Designing a minibinder against the ferredoxin subunit of methanesulfonate monooxygenase

The surface that the binder covers has two parts: a patch of strands and loops where hydrophobic and polar side chains mix, and an acidic tail with a pair of phenylalanines near its end. Both belong to the target, the ferredoxin subunit of methanesulfonate monooxygenase from Pseudomonadota. The binder, a 90-residue minibinder, meets them with its first, third and fourth helices.

The target sequence is: MTWQKVCAADDIANNTLQRFEVDGVAIVVANYGDGFQAIAPYCPHMEEPLHESGILETSGVLTCSKHLWQWDIRTGEMVGMAEKSLLCYEIKVEAGDVLINLEKELVYEYDEEDELDDDDFFN

The starting design is: SEEERVVREIKRRFRDFLDQPELTKKKLEELFEEIARLMGGMSDREQREAENNVEVMDRLGLFKDREAARGLVMYRVKRLIRRWRERQRQ

In silico complex, binder last:
């Protein structure tokens, strides 16, 4: 697997996330101000697209706004109450381009939601 | 059963929270305090999780988005009930 261009570094504003497609594989790139991180496009908790629901603070904490799972964007490590780490692609910036090492598509295996705990929780 | 009664009361308090005209940090703190009393306390982890829920929602301005706030608080309350039920069985 070789390094593949995702975008120009200037394509992504500071403290934002954007979705890209590289060789038919969806990925999300975060610009955390001092660098970039490439991650699988969905929240580790549920198939929630992080380019829509992700909030990236200037501190480097990424929050999925659906259930408040959080991660350190620089490392992908869990913060707060998250129970799974982010799946991250190797990434570099070269001559103003953001590149990733796309060896294979990174995907999560999701646990069953706890909705059956009470079928009519609030109805 | 006593377990079922406690769960029903927790759900009622959560519904009362959602029915308020404005959702606020203070009201959510009060909800979690009420839930803690109904459960006979919270573990240290549960207390940190509740505090984190309040702090993050406040910091990110999420109380103004009622649908988001509903989902975030419901998720936390469901997990508190689940863990409390597990403790009752031990």
């Amino acid at each position: 697997m070789t390094w593949q261009k995702v975008c120009a570094a200037d394509d992504i504003a500071n403290n934002t996330l954007q979705r890209f497609e590289v060789d038919g594989v969806a990925i999300v790139v975060a610009n955390y101000g001092d660098g970039f991180q490439a991650i699988a496009p969905y929240c580790p908790h549920m198939e929630e697209p992080l380019h829509e629901s992700g909030i990236l603070e200037t501190s480097g904490v990424l929050t999925c706004s659906k259930h408040l799972w959080q991660w350190d964007i620089r490392t992908g490590e869990m913060v707060g109450m998250a129970e799974k780490s982010l799946l991250c692609y190797e990434i570099k910036v070269e001559a103003g381009d953001v590149l990733i090492n796309l060896e294979k598509e990174l995907v999560y295996e999701y646990d069953e939601e706890d909705e059956l705990d009470d079928d009519d929780f609030f109805n | 059963s006593e377990e079922e009664r406690v769960v029903r009361e927790i759900k009622r308090r959560f519904r009362d929270f959602l029915d308020q005209p404005e959702l606020t940090k203070k009201k959510l703190e009060e909800l979690f305090e009420e839930i803690a009393r109904l459960m006979g306390g919270m573990s240290d982890r549960e207390q940190r999780e509740a505090e984190n829920n309040v702090e993050v929602m406040d910091r990110l301005g999420l109380f103004k988005d009622r649908e988001a706030a509903r989902g975030l608080v419901m998720y936390r309350v469901k997990r508190l009930i689940r863990r409390w039920r597990e403790r009752q069985r031990q």

Every structure and outcome described here comes from computational prediction, and none has been measured.

At the start, the binder's helix 1 lies against Phe121 and Phe122 of the target's tail. Helix 3 crosses the target's strands at Ile55, Glu57, Thr63 and Leu68, while helix 4 runs past target His45, Lys66 and His67 and also reaches the tail. Each variant is made from the best design so far and compared with it.

What happens when helix 3 takes the replacements E51R and N53T? Predicted affinity rises sharply, and both are carried forward. Binder position 51 has no lasting contact with the target before or after. Asn53 only grazes target Leu68, and Thr53 grazes both Leu68 and Met81. Such small changes do not explain the gain, and neither replacement can be credited alone.

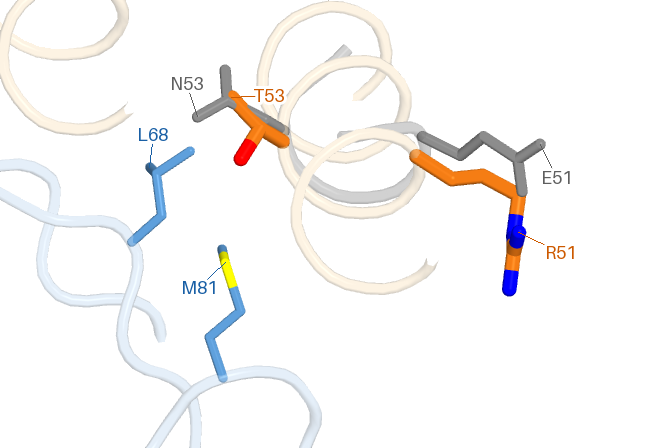
N53T and E51R are shown with target Leu68 and Met81, with old side chains in gray, new ones in orange and target residues in blue. Here and below, any dashes link polar atoms that lie close in one sampled model; only those that persist from model to model count as bonds in the text.

How does the design respond to R59M, further along helix 3? The variant is far inferior by the score and is set aside. Binder Arg59 rests against target Glu57 and forms a salt bridge with it, whereas the uncharged methionine hardly reaches it. The neighboring binder Leu60 also loses its contact with Glu57. The missing charge pair is the likely cause.

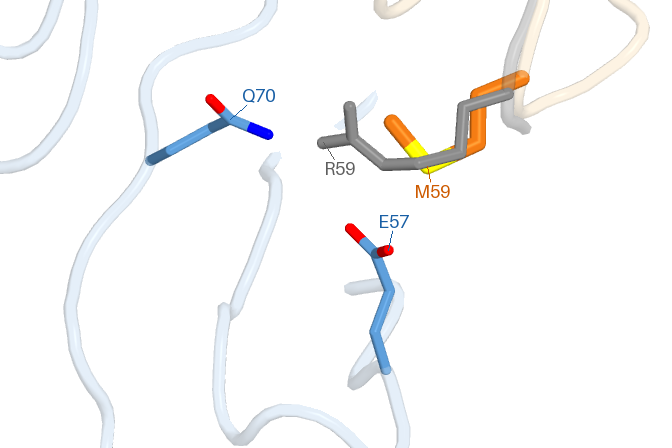
R59M is shown with target Glu57 and Gln70.

What about N52A together with R59Y, both in helix 3? This pair is predicted to be very harmful. Ala52 still lies against target Met81, as the asparagine does, and Tyr59 still lies against target Glu57, but the salt bridge is gone. Although the replacements are not separated here, the result fits a need for positive charge at position 59.

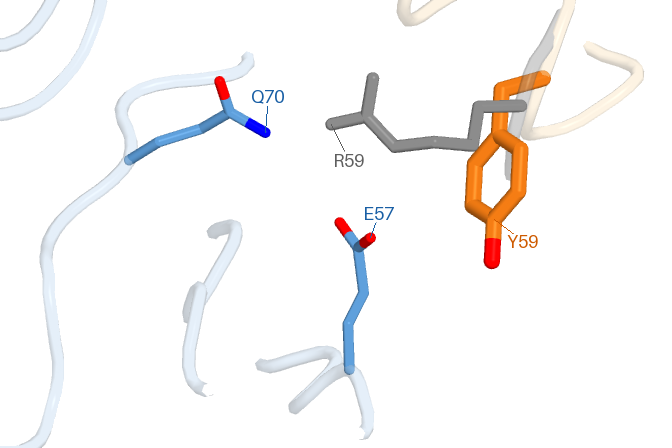
R59Y is shown beside target Glu57 and Gln70.

What does K78R do in helix 4? Predicted affinity is about unchanged, so lysine stays. Binder Lys78 touches Leu116 and Phe121 of the target's tail, and arginine keeps only the contact with Phe121. The charge is preserved, and the contact with Leu116 seems to matter little.

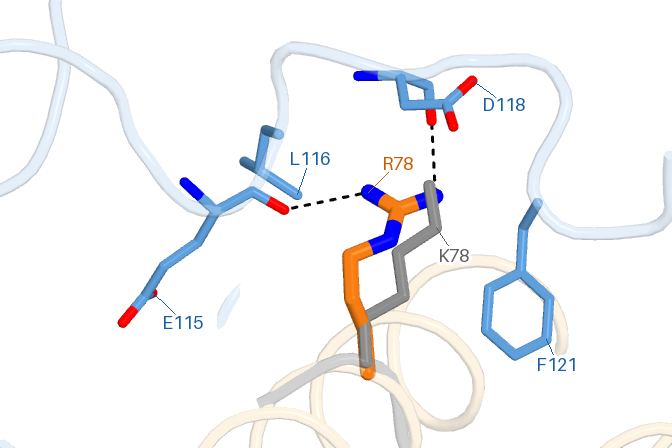
K78R is shown with target Glu115, Leu116, Asp118 and Phe121.

What comes of combining V56I in helix 3 with A68L and M74A in helix 4? The variant is superior by the score and becomes the best design so far. Ile56 sits against target Leu68 and Gln70, as valine does, with a little more hydrophobic bulk. The binder's new Leu68 brushes target Ser65, where alanine makes no steady contact.

Ala74 gives up the methionine's packing against target Phe121 and Phe122, keeping only a light touch on the latter, and binder Lys11, Arg15 and Lys78 lose tail contacts too. The gain cannot be assigned to one replacement, but it suggests that some contact with the tail is dispensable.

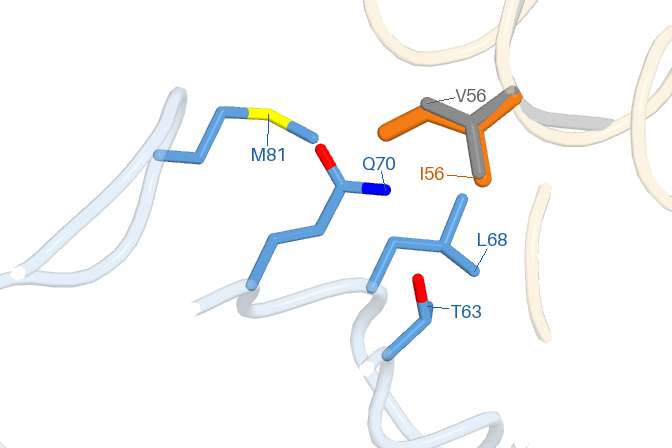
V56I is shown with target Thr63, Leu68, Gln70 and Met81.

What is the effect of M57R in helix 3? Predicted affinity falls steeply, and the binder keeps Met57. Both side chains only skim target Leu68, and the variant even gains a salt bridge between binder Arg70 and target Asp119, so the contacts do not explain the loss. A charge may be poorly tolerated beside the hydrophobic leucine, or methionine may support the binder's own fold.

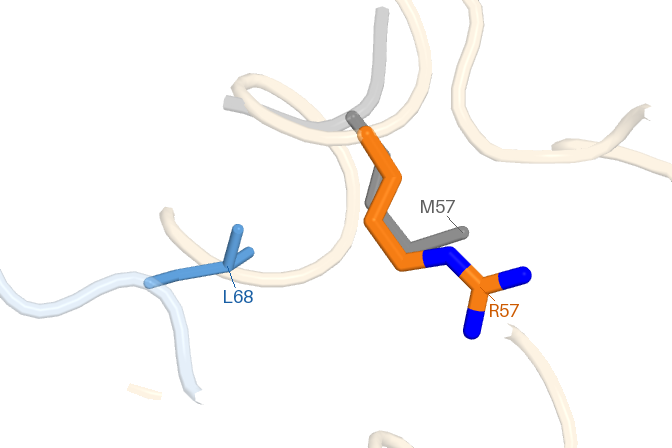
M57R is shown next to target Leu68.

How do L72T and R76K fare together in helix 4? They are predicted to be harmless, but bring no gain and are not kept. Binder Leu72 lies against target Lys66 and Leu68. Threonine keeps the Leu68 contact and hydrogen bonds to the backbone of target Ser65 and Lys66. Lys76 bonds to the backbone of target His67 and rests on Met81, both of which Arg76 only grazes. The added hydrogen bonds may merely repay the cost of taking polar groups out of water.

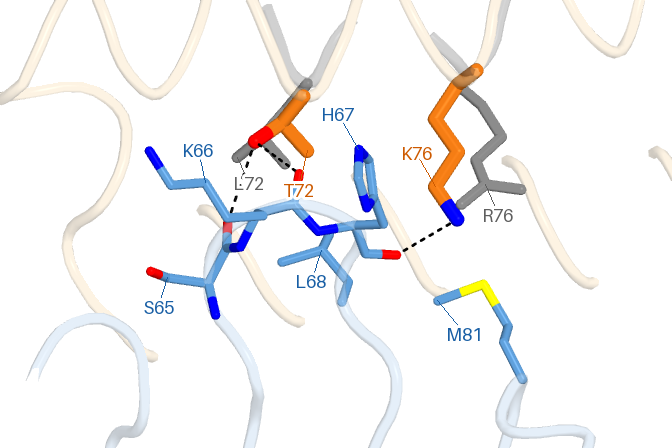
L72T and R76K are shown with target Ser65, Lys66, His67, Leu68 and Met81.

What follows from F14A in helix 1 with I56L in helix 3? Predicted affinity holds about level, and the best design so far stands. Leu56 meets the same target residues as isoleucine, Leu68 and Gln70. Binder Phe14 touches target Phe122, whereas Ala14 touches Phe121 and binder Leu18 takes over at Phe122. The tail appears able to settle against helix 1 in more than one way.

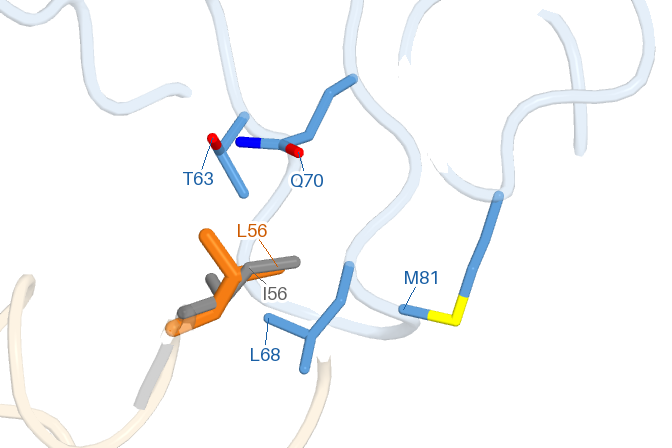
I56L is shown with target Thr63, Leu68, Gln70 and Met81.

What if R59Y in helix 3 is paired with R76W in helix 4? By the score, the result is far inferior. Tyr59 lies against target Glu57 and hydrogen bonds to it and to Gln70, in place of the arginine's salt bridge. Trp76 makes fuller contact with target Met81 than arginine does. The tryptophan's share is unknown, but neutral hydrogen bonds at position 59 seem a poor substitute for the charge pair.

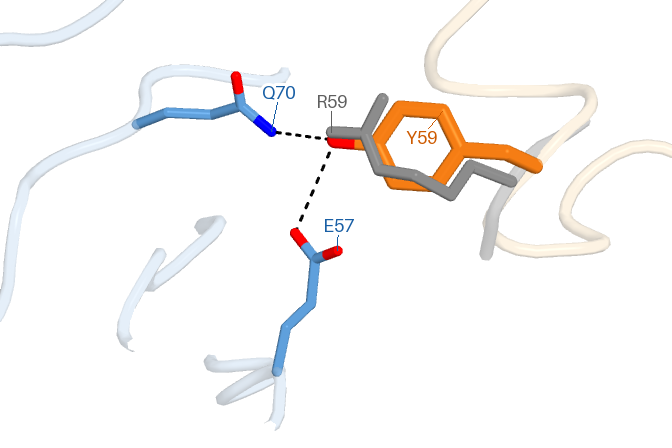
R59Y is shown with target Glu57 and Gln70.

How does K78M, in helix 4, compare? It is predicted to be harmless, with no advantage, and is not carried forward. In the best design so far, binder Lys78 only brushes target Leu116 and Phe122, while methionine settles against Leu116, Asp118 and Phe121. With lysine, arginine and methionine all faring alike, this position appears tolerant of long side chains, charged or not.

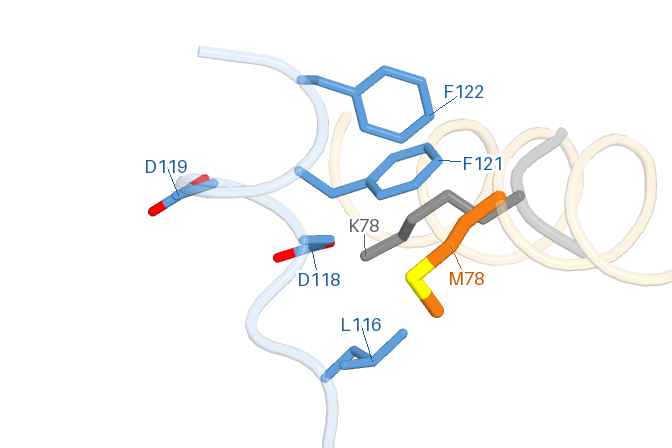
K78M is shown with target Leu116, Asp118, Asp119, Phe121 and Phe122.

What happens with Y75N, in the middle of helix 4? Predicted affinity falls, and tyrosine stays. Binder Tyr75 rests against target His67. Asparagine keeps a contact there and adds a hydrogen bond to the backbone of target Lys66, but its small amide probably cannot match the broad surface that an aromatic ring offers the histidine.

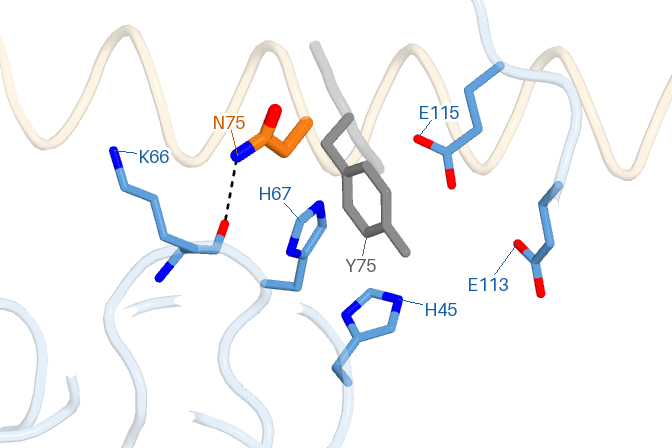
Y75N is shown with target His45, Lys66, His67, Glu113 and Glu115.

And what of Y75S with R79N, one turn apart on that helix? The pair is predicted to be very harmful. Ser75 scarcely reaches target His67, and Asn79 makes no lasting contact where Arg79 forms a salt bridge with target Glu113. The loss exceeds that from Y75N, which could reflect the smaller serine, the missing charge or both.

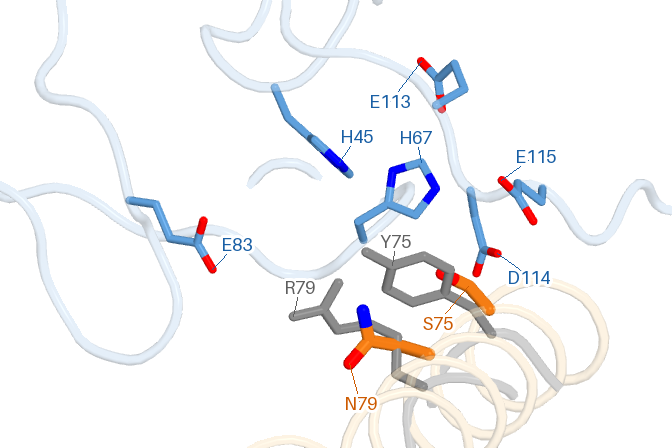
Y75S and R79N are shown with target His45, His67, Glu83, Glu113, Asp114 and Glu115.

What does L60Y do where helix 3 crosses the target's strands? Predicted affinity falls a long way, so leucine is retained. Both side chains lie against target Ile55, Glu57 and Thr63, and tyrosine adds a hydrogen bond to Glu57. The contacts alone do not account for the result. The larger, more polar ring may fit this spot poorly, or may disturb the pairing of Glu57 with binder Arg59.

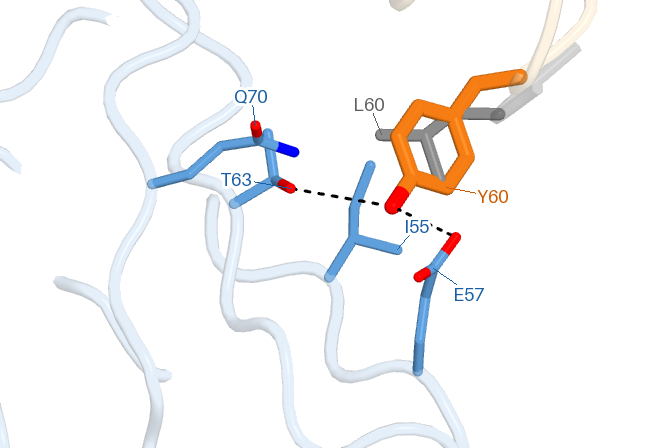
L60Y is shown with target Ile55, Glu57, Thr63 and Gln70.

How does a variant with M57N in helix 3 and R76W and R79Q in helix 4 perform? It is inferior by the score, and none of the three is kept. Binder Asn57, like methionine, only skims target Leu68. Trp76 turns the arginine's light contacts into a hydrogen bond to the backbone of target His67 and packing against Met81. Gln79 loses the salt bridge to target Glu113, and binder Leu72 parts from target Lys66. The lost charge at position 79 is a plausible contributor, though it is not isolated.

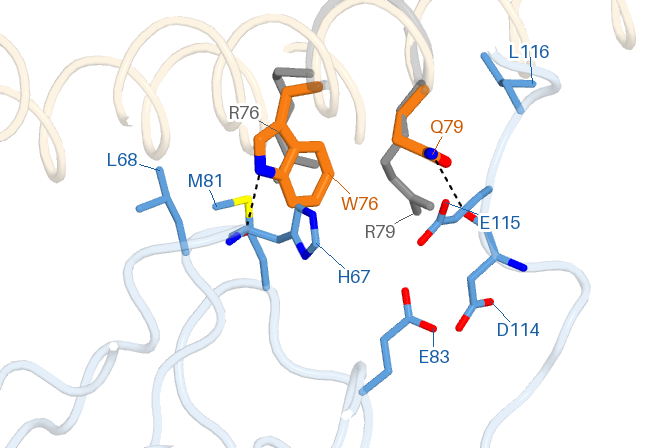
R76W and R79Q are shown with target His67, Leu68, Met81, Glu83, Asp114, Glu115 and Leu116.

What results from R59F in helix 3 alongside L72Y and R76K in helix 4? The combination is predicted to be very harmful. The binder cannot be placed reliably on the target, so no new contacts can be described. Phenylalanine cannot form the arginine's salt bridge with target Glu57, and tyrosine might crowd the place where Leu72 meets target Lys66 and Leu68, but either explanation is an inference.

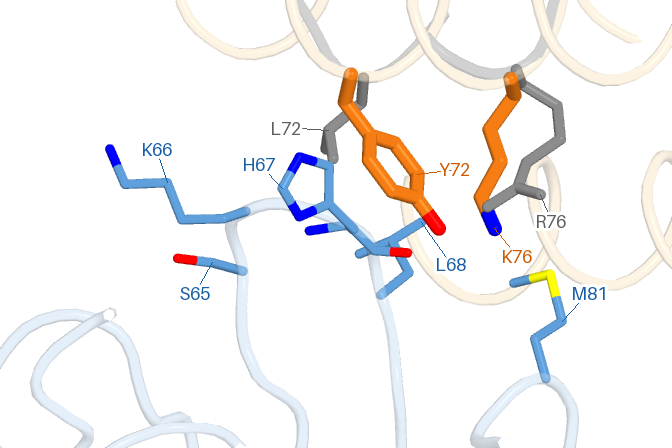
L72Y and R76K, laid onto the earlier design's pose, are shown with target Ser65, Lys66, His67, Leu68 and Met81.

What is the effect of L72I in helix 4? Predicted affinity rises, making this the best design so far. Leucine touches target Lys66 and Leu68, while isoleucine touches only Leu68. Nearby, binder Tyr75 gains a hydrogen bond to target His45, and binder Lys78 comes to rest on target Leu116. The differently branched side chain may seat the helix better. The His45 bond also appears in variants that bring no gain, so it is unlikely to be the whole explanation.

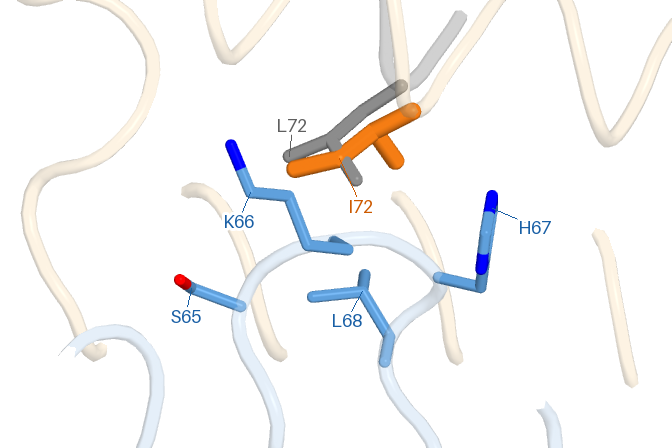
L72I is shown with target Ser65, Lys66, His67 and Leu68.

How does the design respond to Y75T on the same helix? The variant is far inferior by the score and is set aside. Binder Tyr75 lies against target His45 and His67 and hydrogen bonds to His45, whereas threonine keeps only the His67 contact. As with asparagine and serine, a short polar side chain seems unable to stand in for the ring.

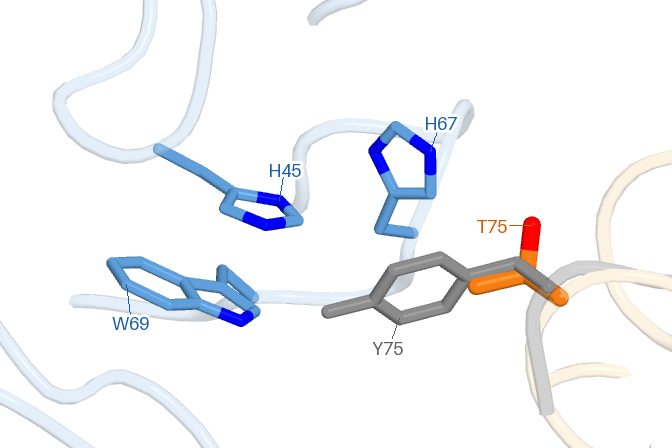
Y75T is shown with target His45, His67 and Trp69.

The best design overall carries E51R, N53T, V56I, A68L, L72I and M74A. It is far superior to the starting design by the score, and its interface is predicted with confidence.

Its sequence is: SEEERVVREIKRRFRDFLDQPELTKKKLEELFEEIARLMGGMSDREQREARNTVEIMDRLGLFKDRELARGIVAYRVKRLIRRWRERQRQ

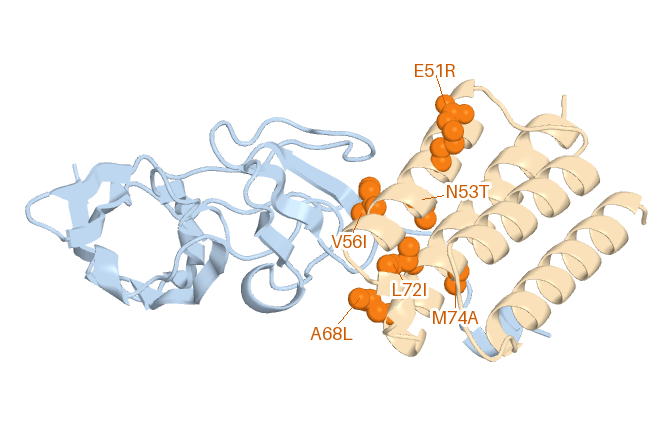
The whole final complex is shown with the target in pale blue, the binder in pale orange and the side chains that differ from the start as orange spheres.

Against this target, the predictions favor a binder anchored by helices 3 and 4. On helix 3, they favor arginine at position 59 to pair with target Glu57, leucine at 60 against target Ile55 and Thr63, and an aliphatic side chain at 56 over target Leu68 and Gln70. Binder Met57 is worth keeping, as is the pair of Arg51 and Thr53, although their contacts do not show why. On helix 4, the predictions favor isoleucine at 72 against target Leu68 and tyrosine at 75 against target His45 and His67. Arginine at 79, which pairs with target Glu83 in the final design, is probably useful too, though it is never replaced alone.

Binder positions 14, 74 and 78, which face the target's tail, appear more forgiving. The choices to avoid, by these predictions, are a neutral side chain at 59, arginine at 57, tyrosine at 60 and a small polar residue at 75, even when the replacement brings a new hydrogen bond.